Mutations in a nanobody designed against PurS

The target is phosphoribosylformylglycinamidine synthase subunit PurS.

Target sequence: MSTIVVEVMPKAELLDPQGKAVAGALSRIGKGQFSGVRVGKRFELTVDGPIDDATRAAVREIADEILSNSVIEDVVGIHYPDEAGA

Starting nanobody, numbered sequentially along the chain: EVQLLESGGGEVQPGGSLRLSCAASGFTDGWYYDTWYRQAPGKQREWVSTIIQDGNIVYAESVKGRFTISRDNAKNTLYLQMSSLRAEDTAVYYCARTLLIIGSGGSITLKGVWGQGTLVTVKP

A model of the two together, with the target as the first chain:
């Protein structure tokens, strides 16, 4: 079993409603010194077997097509922590 | 449970062409992608090409321009059109379907189902 990590963030130029909601909550409790909050997603995928070229190609497609909406989000990282040199 | 069966392998002369088929039977619900692999005797299994459920396609550099992957959704069948074949293309060719499984605890798993393979021999 190998783990793959995909990190997704809202595009910097677009609204981040979750980040705005968190920033508002912080302001309401008197912690308003934070000028902004941005919220992303971290996905952990499990692969039965070794990671090969098909896996790498598929993970890029999964990240772009399933794990993110490329219109409003960026895939900011794809990591293979179980590989040497990770 | 999906089952995969490859066909179309055989002997061919250098420069020749073959079309491999991979018939999928059983029900596949959810997101998946289909892949051709090959394995020559004494070598590690090699990725050849992948087609995503939405039709996006990638090829290994060693086969780009010579091999074409395609899919007939009505027949639930994956194809590999091979041309300009060389002795180095001699291998058992496998199709695989990899399913994206989301478990009840939110886990995300990529799980492969494999065919039995079909032998392609390019004679010198």
């Amino acid at each position: 079993m190998s783990t793959i990590v995909v990190e997704v963030m809202p595009k910097a130029e677009l609204l981040d409603p979750q980040g705005k909601a968190v920033a508002g909550a912080l302001s309401r409790i008197g912690k308003g010194q934070f000028s902004g909050v941005r919220v992303g997603k971290r996905f952990e995928l499990t692969v039965d077997g070794p990671i090969d070229d098909a896996t790498r190609a598929a993970v890029r497609e999964i990240a772009d097509e399933i794990l993110s909406n490329s219109v409003i989000e960026d895939v900011v990282g794809i990591h293979y922590p179980d590989e040497a040199g990770a | 449970e999906v089952q995969l069966l490859e066909s179309g392998g055989g002997e061919v002369q250098p420069g020749g062409s073959l079309r491999l088929s991979c018939a999928a039977s059983g029900f596949t619900d959810g997101w998946y992608y289909d892949t051709w692999y090959r394995q020559a005797p004494g070598k590690q299994r090699e990725w050849v090409s992948t087609i995503i459920q939405d039709g996006n396609i990638v090829y290994a550099e060693s086969v780009k321009g010579r091999f074409t992957i395609s899919r007939d959704n009505a027949k639930n069948t994956l194809y590999l059109q091979m041309s300009s074949l060389r002795a180095e293309d001699t291998a058992v060719y496998y199709c695989a379907r990899t399913l994206l499984i989301i478990g009840s605890g939110g886990s995300i798993t990529l799980k492969g189902v494999w065919g039995q393979g079909t032998l392609v021999t390019v004679k010198p």

Every structure and binding outcome here comes from prediction, and none has been measured.

1. Q: Binder Leu110, in CDR3, rests against target Val47 and forms backbone hydrogen bonds with Thr46 and Asp48 on the same strand. What does L110T do? A: It is predicted to weaken binding, so the starting design remains the parent sequence. The mutant cannot be placed reliably on the target, which leaves its contacts unknown. Threonine has the same backbone groups as leucine, so the likely cost is the shorter, more polar side chain beside a hydrophobic residue.

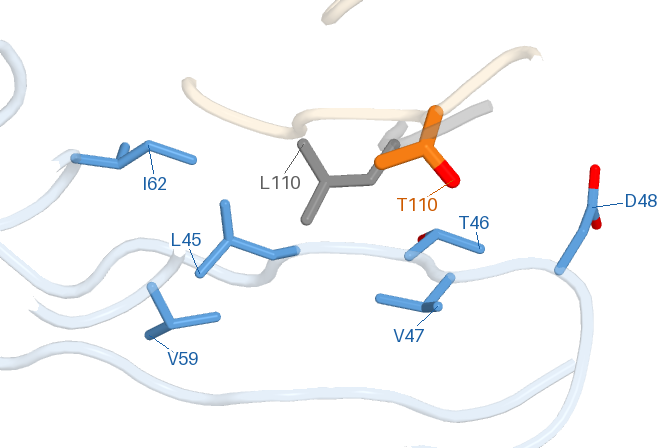
L110T near target Thr46, Val47, Asp48 and Ile62, with the old side chain in gray, the new one in orange and target residues in blue. Here and below, any dashes link polar atoms that lie close in one sampled model; the discussion ignores those that don't recur across predictions.

2. Q: Binder Thr50, in CDR2, only grazes Ala54 on a target helix. How does T50V fare? A: Predicted affinity rises sharply, and this mutant becomes the parent sequence. Val50 packs against target Ala54, while binder Asp54 gains contact with target Glu61 and binder Leu100 with target Ile66. Valine keeps the shape of threonine but replaces its hydroxyl with a methyl group, which probably suits the nonpolar side chain of alanine better.

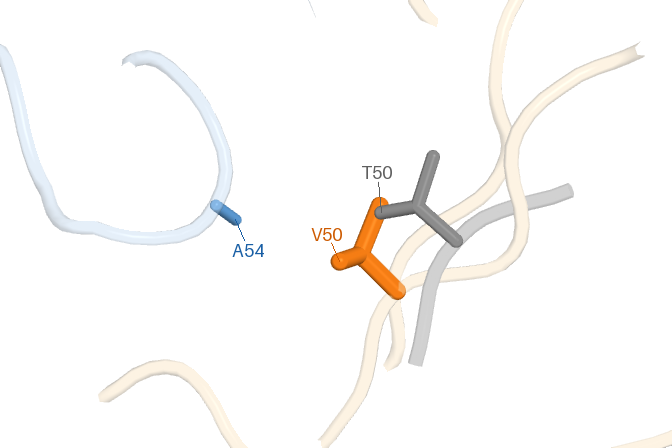
T50V beside target Ala54.

3. Q: In CDR3, binder Leu100 lies against the helical target residues Ile62 and Ile66. What follows from L100V? A: The mutant ranks far lower than the parent sequence and is set aside. No dependable bound arrangement emerges. Valine is still hydrophobic, but it is shorter and branches closer to the backbone, so it may fail to reach the two isoleucines.

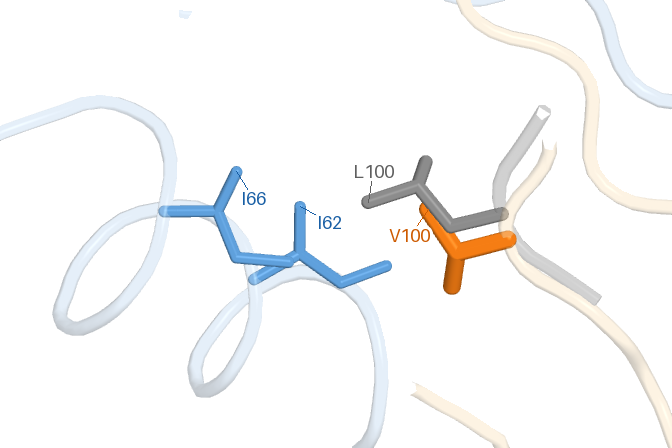
L100V with target Ile62 and Ile66.

4. Q: With Val50 in place, binder Leu110 touches target Ile62 as well as Val47, and keeps its backbone bonds to Thr46 and Asp48. What does L110T do in this setting? A: The predicted effect is strongly negative, and leucine stays. The mutant's position on the target is uncertain. A reasonable inference is that leucine spans hydrophobic residues on the strand and the helix, a gap that threonine is too short to bridge.

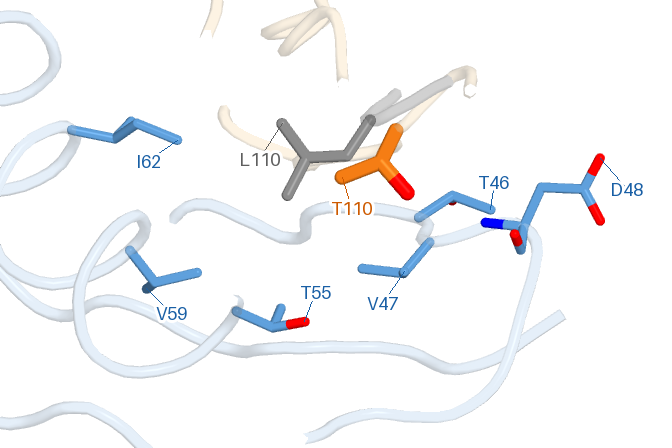
L110T laid onto the earlier design's pose, with target Thr46, Val47, Asp48, Thr55, Val59 and Ile62.

5. Q: Binder Ile52, in CDR2, sits against target Ala57, Ala58 and Glu61 along the helix. What is the effect of I52V? A: It is predicted to diminish binding greatly, so the parent sequence is unchanged. The modelled complex is too uncertain to show new contacts. Valine is only one carbon smaller, but alanines project very little from a helix, and the binder may need that extra reach to meet them.

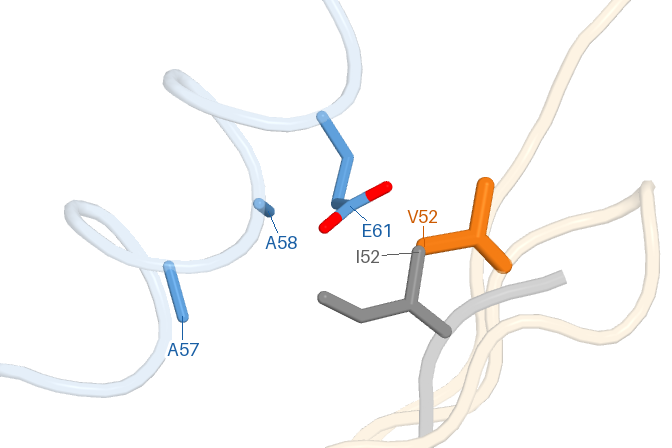
I52V facing target Ala57, Ala58 and Glu61.

6. Q: Binder Val50 packs against target Ala54. What happens with V50W, which puts an indole ring there? A: Predicted affinity falls steeply, and valine is retained. The mutant finds no convincing placement on the target. Tryptophan is probably too bulky to fit here without disturbing the surrounding interface.

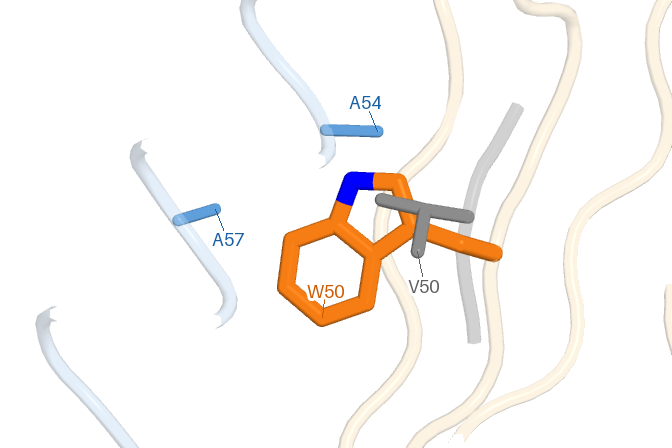
V50W near target Ala54 and Ala57.

7. Q: Binder Thr35, in CDR1, makes only marginal contact with target Ala54. How does T35I compare with the parent sequence? A: It ranks far lower and is dropped. With no trustworthy complex, contacts cannot explain the result. The larger isoleucine might crowd its neighbours, or the threonine hydroxyl might have a role within the nanobody itself.

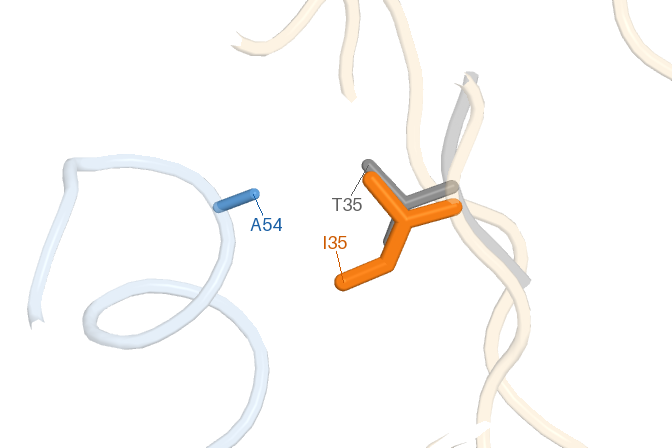
T35I beside target Ala54.

8. Q: Binder Thr109, in CDR3, brushes target Thr46. What does T109S change? A: Predicted affinity is essentially unchanged, and the parent sequence keeps threonine. Ser109 makes somewhat fuller contact with target Thr46, to no clear benefit. The methyl group that distinguishes the two side chains seems to matter little at this position.

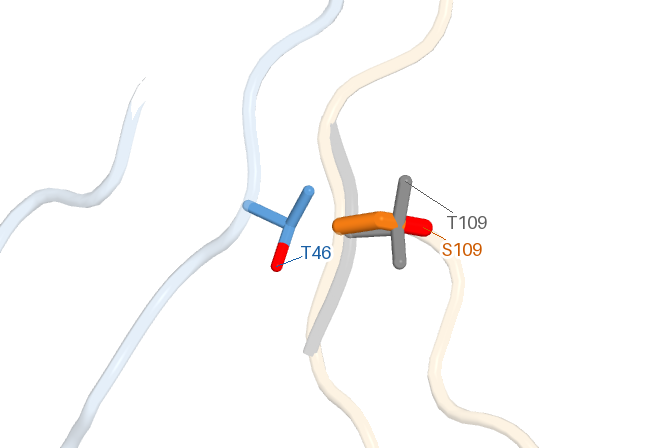
T109S next to target Thr46.

9. Q: Binder Ile108, also in CDR3, leans on target Leu45 and shares a backbone hydrogen bond with Thr46. Where does I108V rank? A: It ranks lower, so isoleucine stays. Val108 keeps both the contact with Leu45 and the backbone bond, so its partners alone do not explain the drop. The smaller side chain may bury less hydrophobic surface.

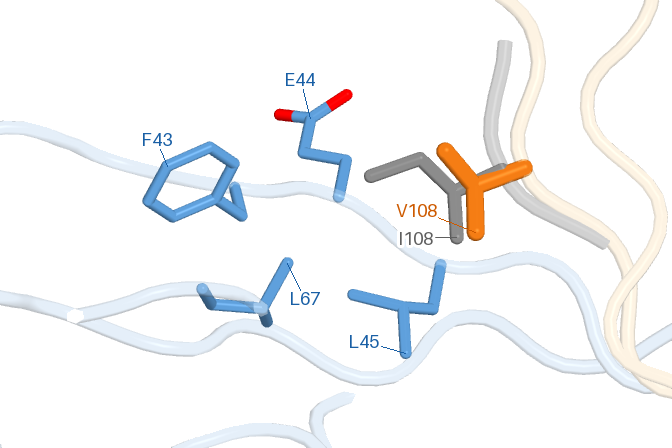
I108V among target Phe43, Glu44, Leu45 and Leu67.

10. Q: Binder Leu100 contacts target Ile62 and Ile66. What comes of making it aromatic with L100Y? A: The mutation is predicted to weaken binding severely and is not kept. How this mutant would sit on the target is unresolved. Since the smaller valine and the larger, partly polar tyrosine both fare badly, the position appears to favor the particular length and shape of leucine.

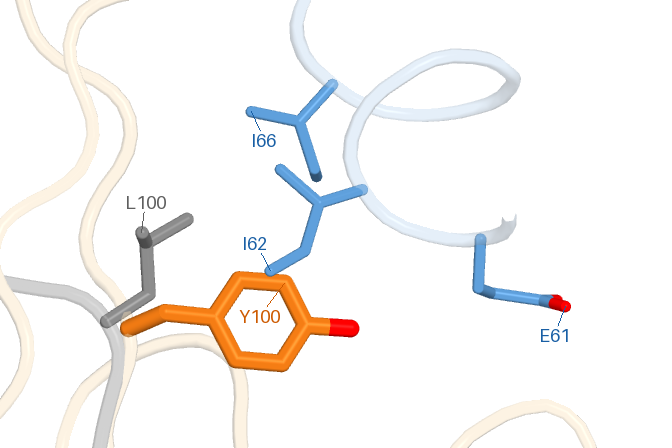
L100Y laid onto the earlier design's pose, with target Glu61, Ile62 and Ile66.

11. Q: Binder Asp54, in CDR2, touches target Glu61, and its carboxylate lies near those of Glu61 and Glu65. What does D54S do? A: It is predicted to strengthen binding and joins T50V in the parent sequence. Ser54 forms a hydrogen bond with target Glu61, although binder Ile52 loses its contact with target Ala57. The gain probably comes from replacing a repelled negative charge with a small, neutral hydrogen bond donor.

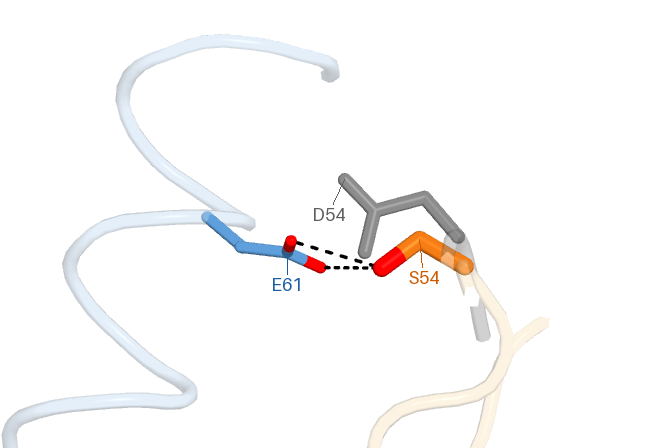
D54S beside target Glu61.

12. Q: In the parent sequence that now carries Ser54, binder Val50 still rests on target Ala54. How does V50W fare here? A: The predicted effect is large and negative, so Val50 remains. Trp50 reaches target Ala54 and Ala57, but the binder's framework residue Trp47 loses its contact with Ala54. This suggests that the big ring makes room for itself at a neighbour's expense.

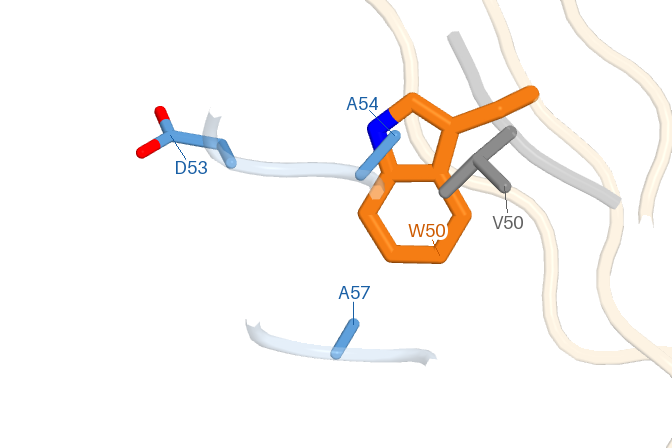
V50W with target Asp53, Ala54 and Ala57.

13. Q: Binder Ile108 still meets target Leu45 with its side chain and Thr46 with its backbone. What does I108V do alongside Ser54? A: Predicted affinity falls, and the mutation is left out. Valine once more preserves both interactions. The same result in two backgrounds supports the idea that the extra carbon of isoleucine improves the fit without adding a new partner.

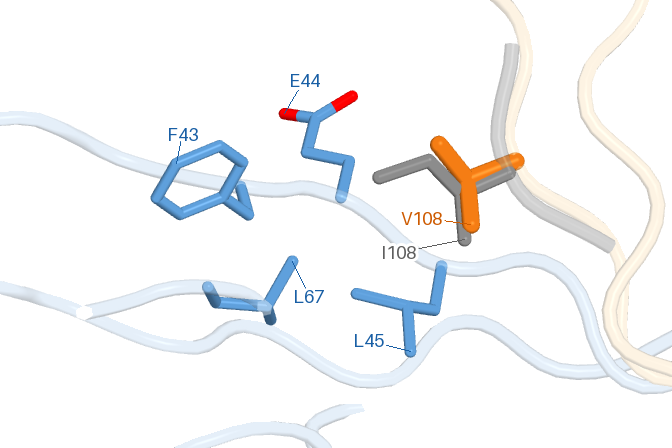
I108V near target Phe43, Glu44, Leu45 and Leu67.

14. Q: Binder Val50 offers target Ala54 a short, branched side chain. What about V50M, with a longer and more flexible one? A: This mutant ranks lower, and the parent sequence stands. Met50 touches target Ala54 and Ala58, while binder Ile52 gives up its contact with Ala58. Like tryptophan, methionine seems to intrude on surface that another binder residue already covers, though at a smaller cost.

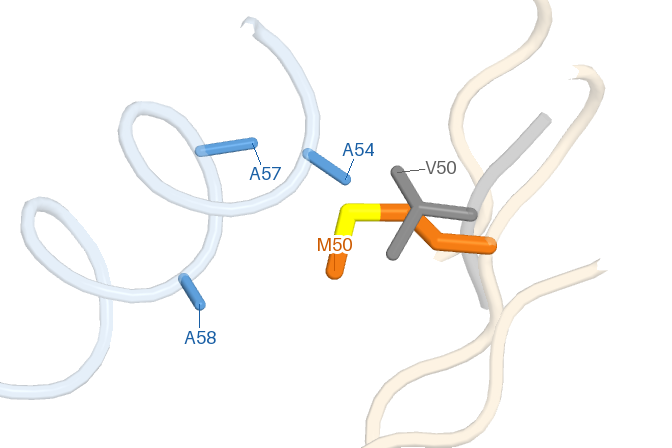
V50M facing target Ala54, Ala57 and Ala58.

15. Q: Binder Ile52 now lies against target Ala58 and Glu61. What is the outcome of I52R, which brings in a positive charge? A: It is predicted to diminish binding sharply and is rejected. Arg52 contacts target Glu61 and forms a salt bridge with it, but no longer touches Ala58. Binder Ser54 loses its hydrogen bond to Glu61, and binder Trp47 loses target Asp52 and Ala54, although binder Tyr33 picks up Ala54. The salt bridge apparently cannot repay the lost interactions.

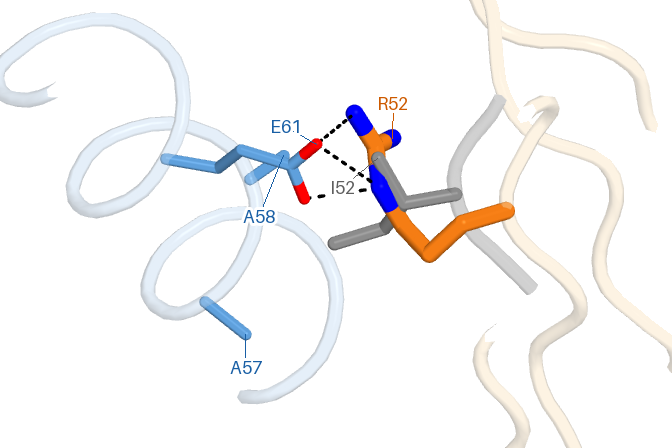
I52R with target Ala57, Ala58 and Glu61.

16. Q: Binder Trp31, in CDR1, covers target Ile62 and Ile66. What does W31N do? A: Predicted affinity falls a long way, so tryptophan is kept. Asn31 makes no consistent contact with the target, and the rest of the interface shifts. Binder Tyr33, Tyr37 and Val50 gain target Ile62, Ala54 and Ala58, respectively. Binder Trp47 loses target Asp52, binder Ile52 loses target Ala58, and the hydrogen bond from binder Ser54 to target Glu61 disappears. A small polar amide probably cannot replace a broad ring over this hydrophobic patch.

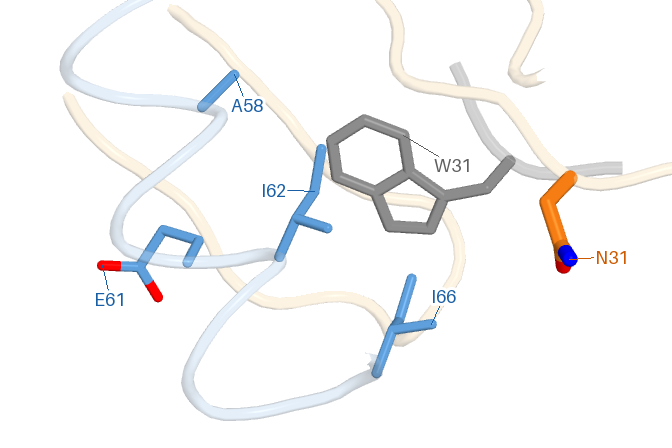
W31N near target Ala58, Glu61, Ile62 and Ile66.

17. Q: Binder Ile52 has target Ala58 and Glu61 as its partners. How does I52K compare with the parent sequence? A: It ranks far lower, and isoleucine stays. Lys52 lies against target Glu61 and forms a salt bridge with it, and binder Trp47 gains a hydrogen bond to target Asp53, but the contact with Ala58 is gone. Taken together, valine, arginine and lysine suggest that a close hydrophobic fit matters more here than an opposite charge.

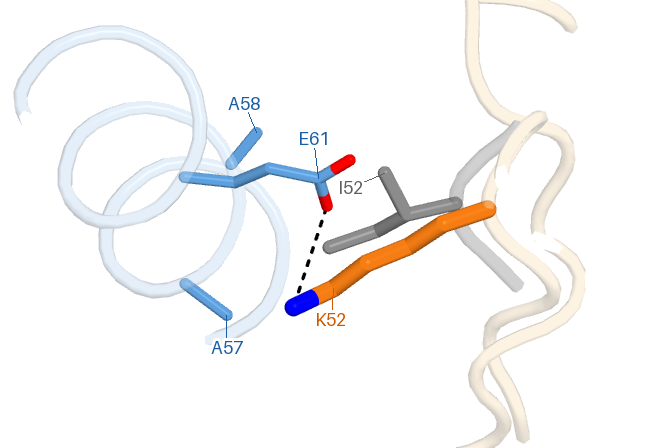
I52K beside target Ala57, Ala58 and Glu61.

18. Q: Binder Gly112, in CDR3, is only just in contact with target Asp48. What follows from G112A? A: The mutation is predicted to boost binding and is carried into the parent sequence. Ala112 forms a backbone hydrogen bond with target Asp48, and binder Ile52 regains target Ala57. Because the new bond joins main chain atoms, the methyl group probably acts indirectly, restricting the loop to a shape that pairs with the target strand.

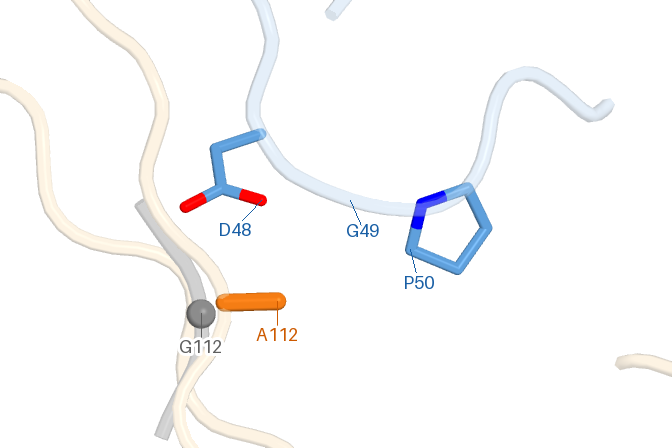
G112A with target Asp48, Gly49 and Pro50.

19. Q: With Ser54 and Ala112 both present, binder Val50 still packs against target Ala54. What happens when V50T restores the starting residue? A: The predicted effect is negative, and valine is retained. Thr50 also packs against Ala54, which binder Tyr33 now reaches too, but binder Tyr37 and Trp47 both lose their packing on target Asp52. As the two side chains are similar in size, the polar hydroxyl is the likely liability, perhaps altering how the framework sits.

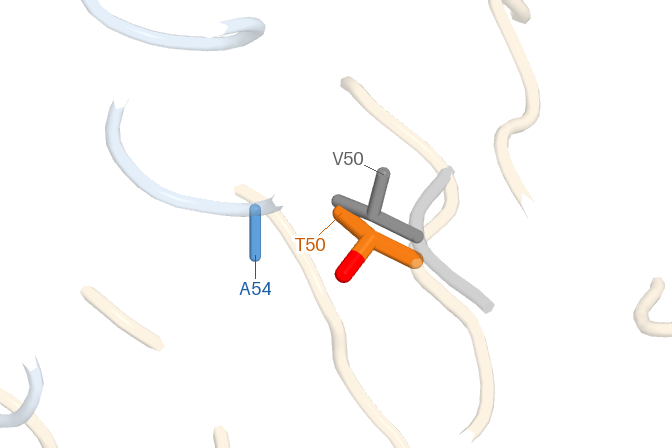
V50T next to target Ala54.

The best design overall is T50V+D54S+G112A, which ranks far higher than the start and has a confidently predicted interface.

Final sequence: EVQLLESGGGEVQPGGSLRLSCAASGFTDGWYYDTWYRQAPGKQREWVSVIIQSGNIVYAESVKGRFTISRDNAKNTLYLQMSSLRAEDTAVYYCARTLLIIGSGGSITLKAVWGQGTLVTVKP

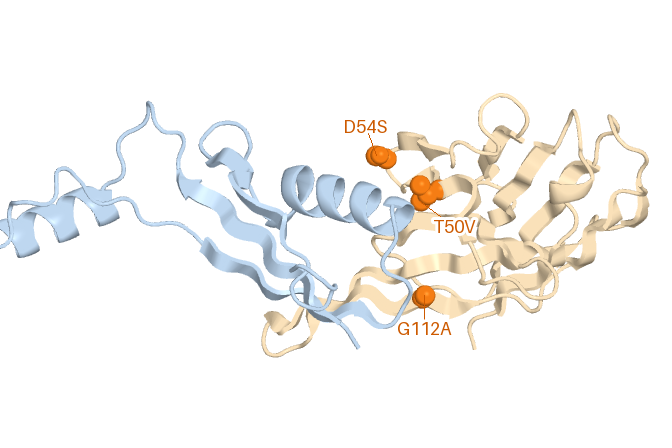
The whole final complex, with the target in pale blue, the binder in pale orange and the side chains changed by T50V+D54S+G112A as orange spheres.

What does this target want from a binder? Along the target strand from Leu45 to Asp48, the predictions favor a CDR3 that pairs backbone to backbone through binder Ile108, Leu110 and Ala112. Side chains still matter there: isoleucine is preferred to valine at 108, leucine to threonine at 110, and alanine to glycine at 112. Position 109 accepts either threonine or serine.

On the target's helical surface, the predictions favor hydrophobic side chains of closely matched size. Binder Trp31 supplies a broad ring over target Ile62 and Ile66, binder Val50 a compact nonpolar group against target Ala54, and binder Ile52 the reach to target Ala57, Ala58 and Glu61. Leucine is preferred at binder position 100, although its earlier contacts with the two isoleucines are not evident in the final model. Near the acidic target residues Glu61 and Glu65, binder position 54 does better with a neutral serine than with aspartate. The binder's framework aromatics Tyr37, Trp47 and Trp114 together cover target Pro50 and Asp52 to Ala54, though no mutant tests them.

The predictions argue against shortening the hydrophobic side chains that carry the interface, against extra bulk at binder positions 35, 50 and 100, and against a negative charge facing the target's glutamates. They also disfavor trading the packing of binder Ile52 for a salt bridge, even when that bridge forms in the model.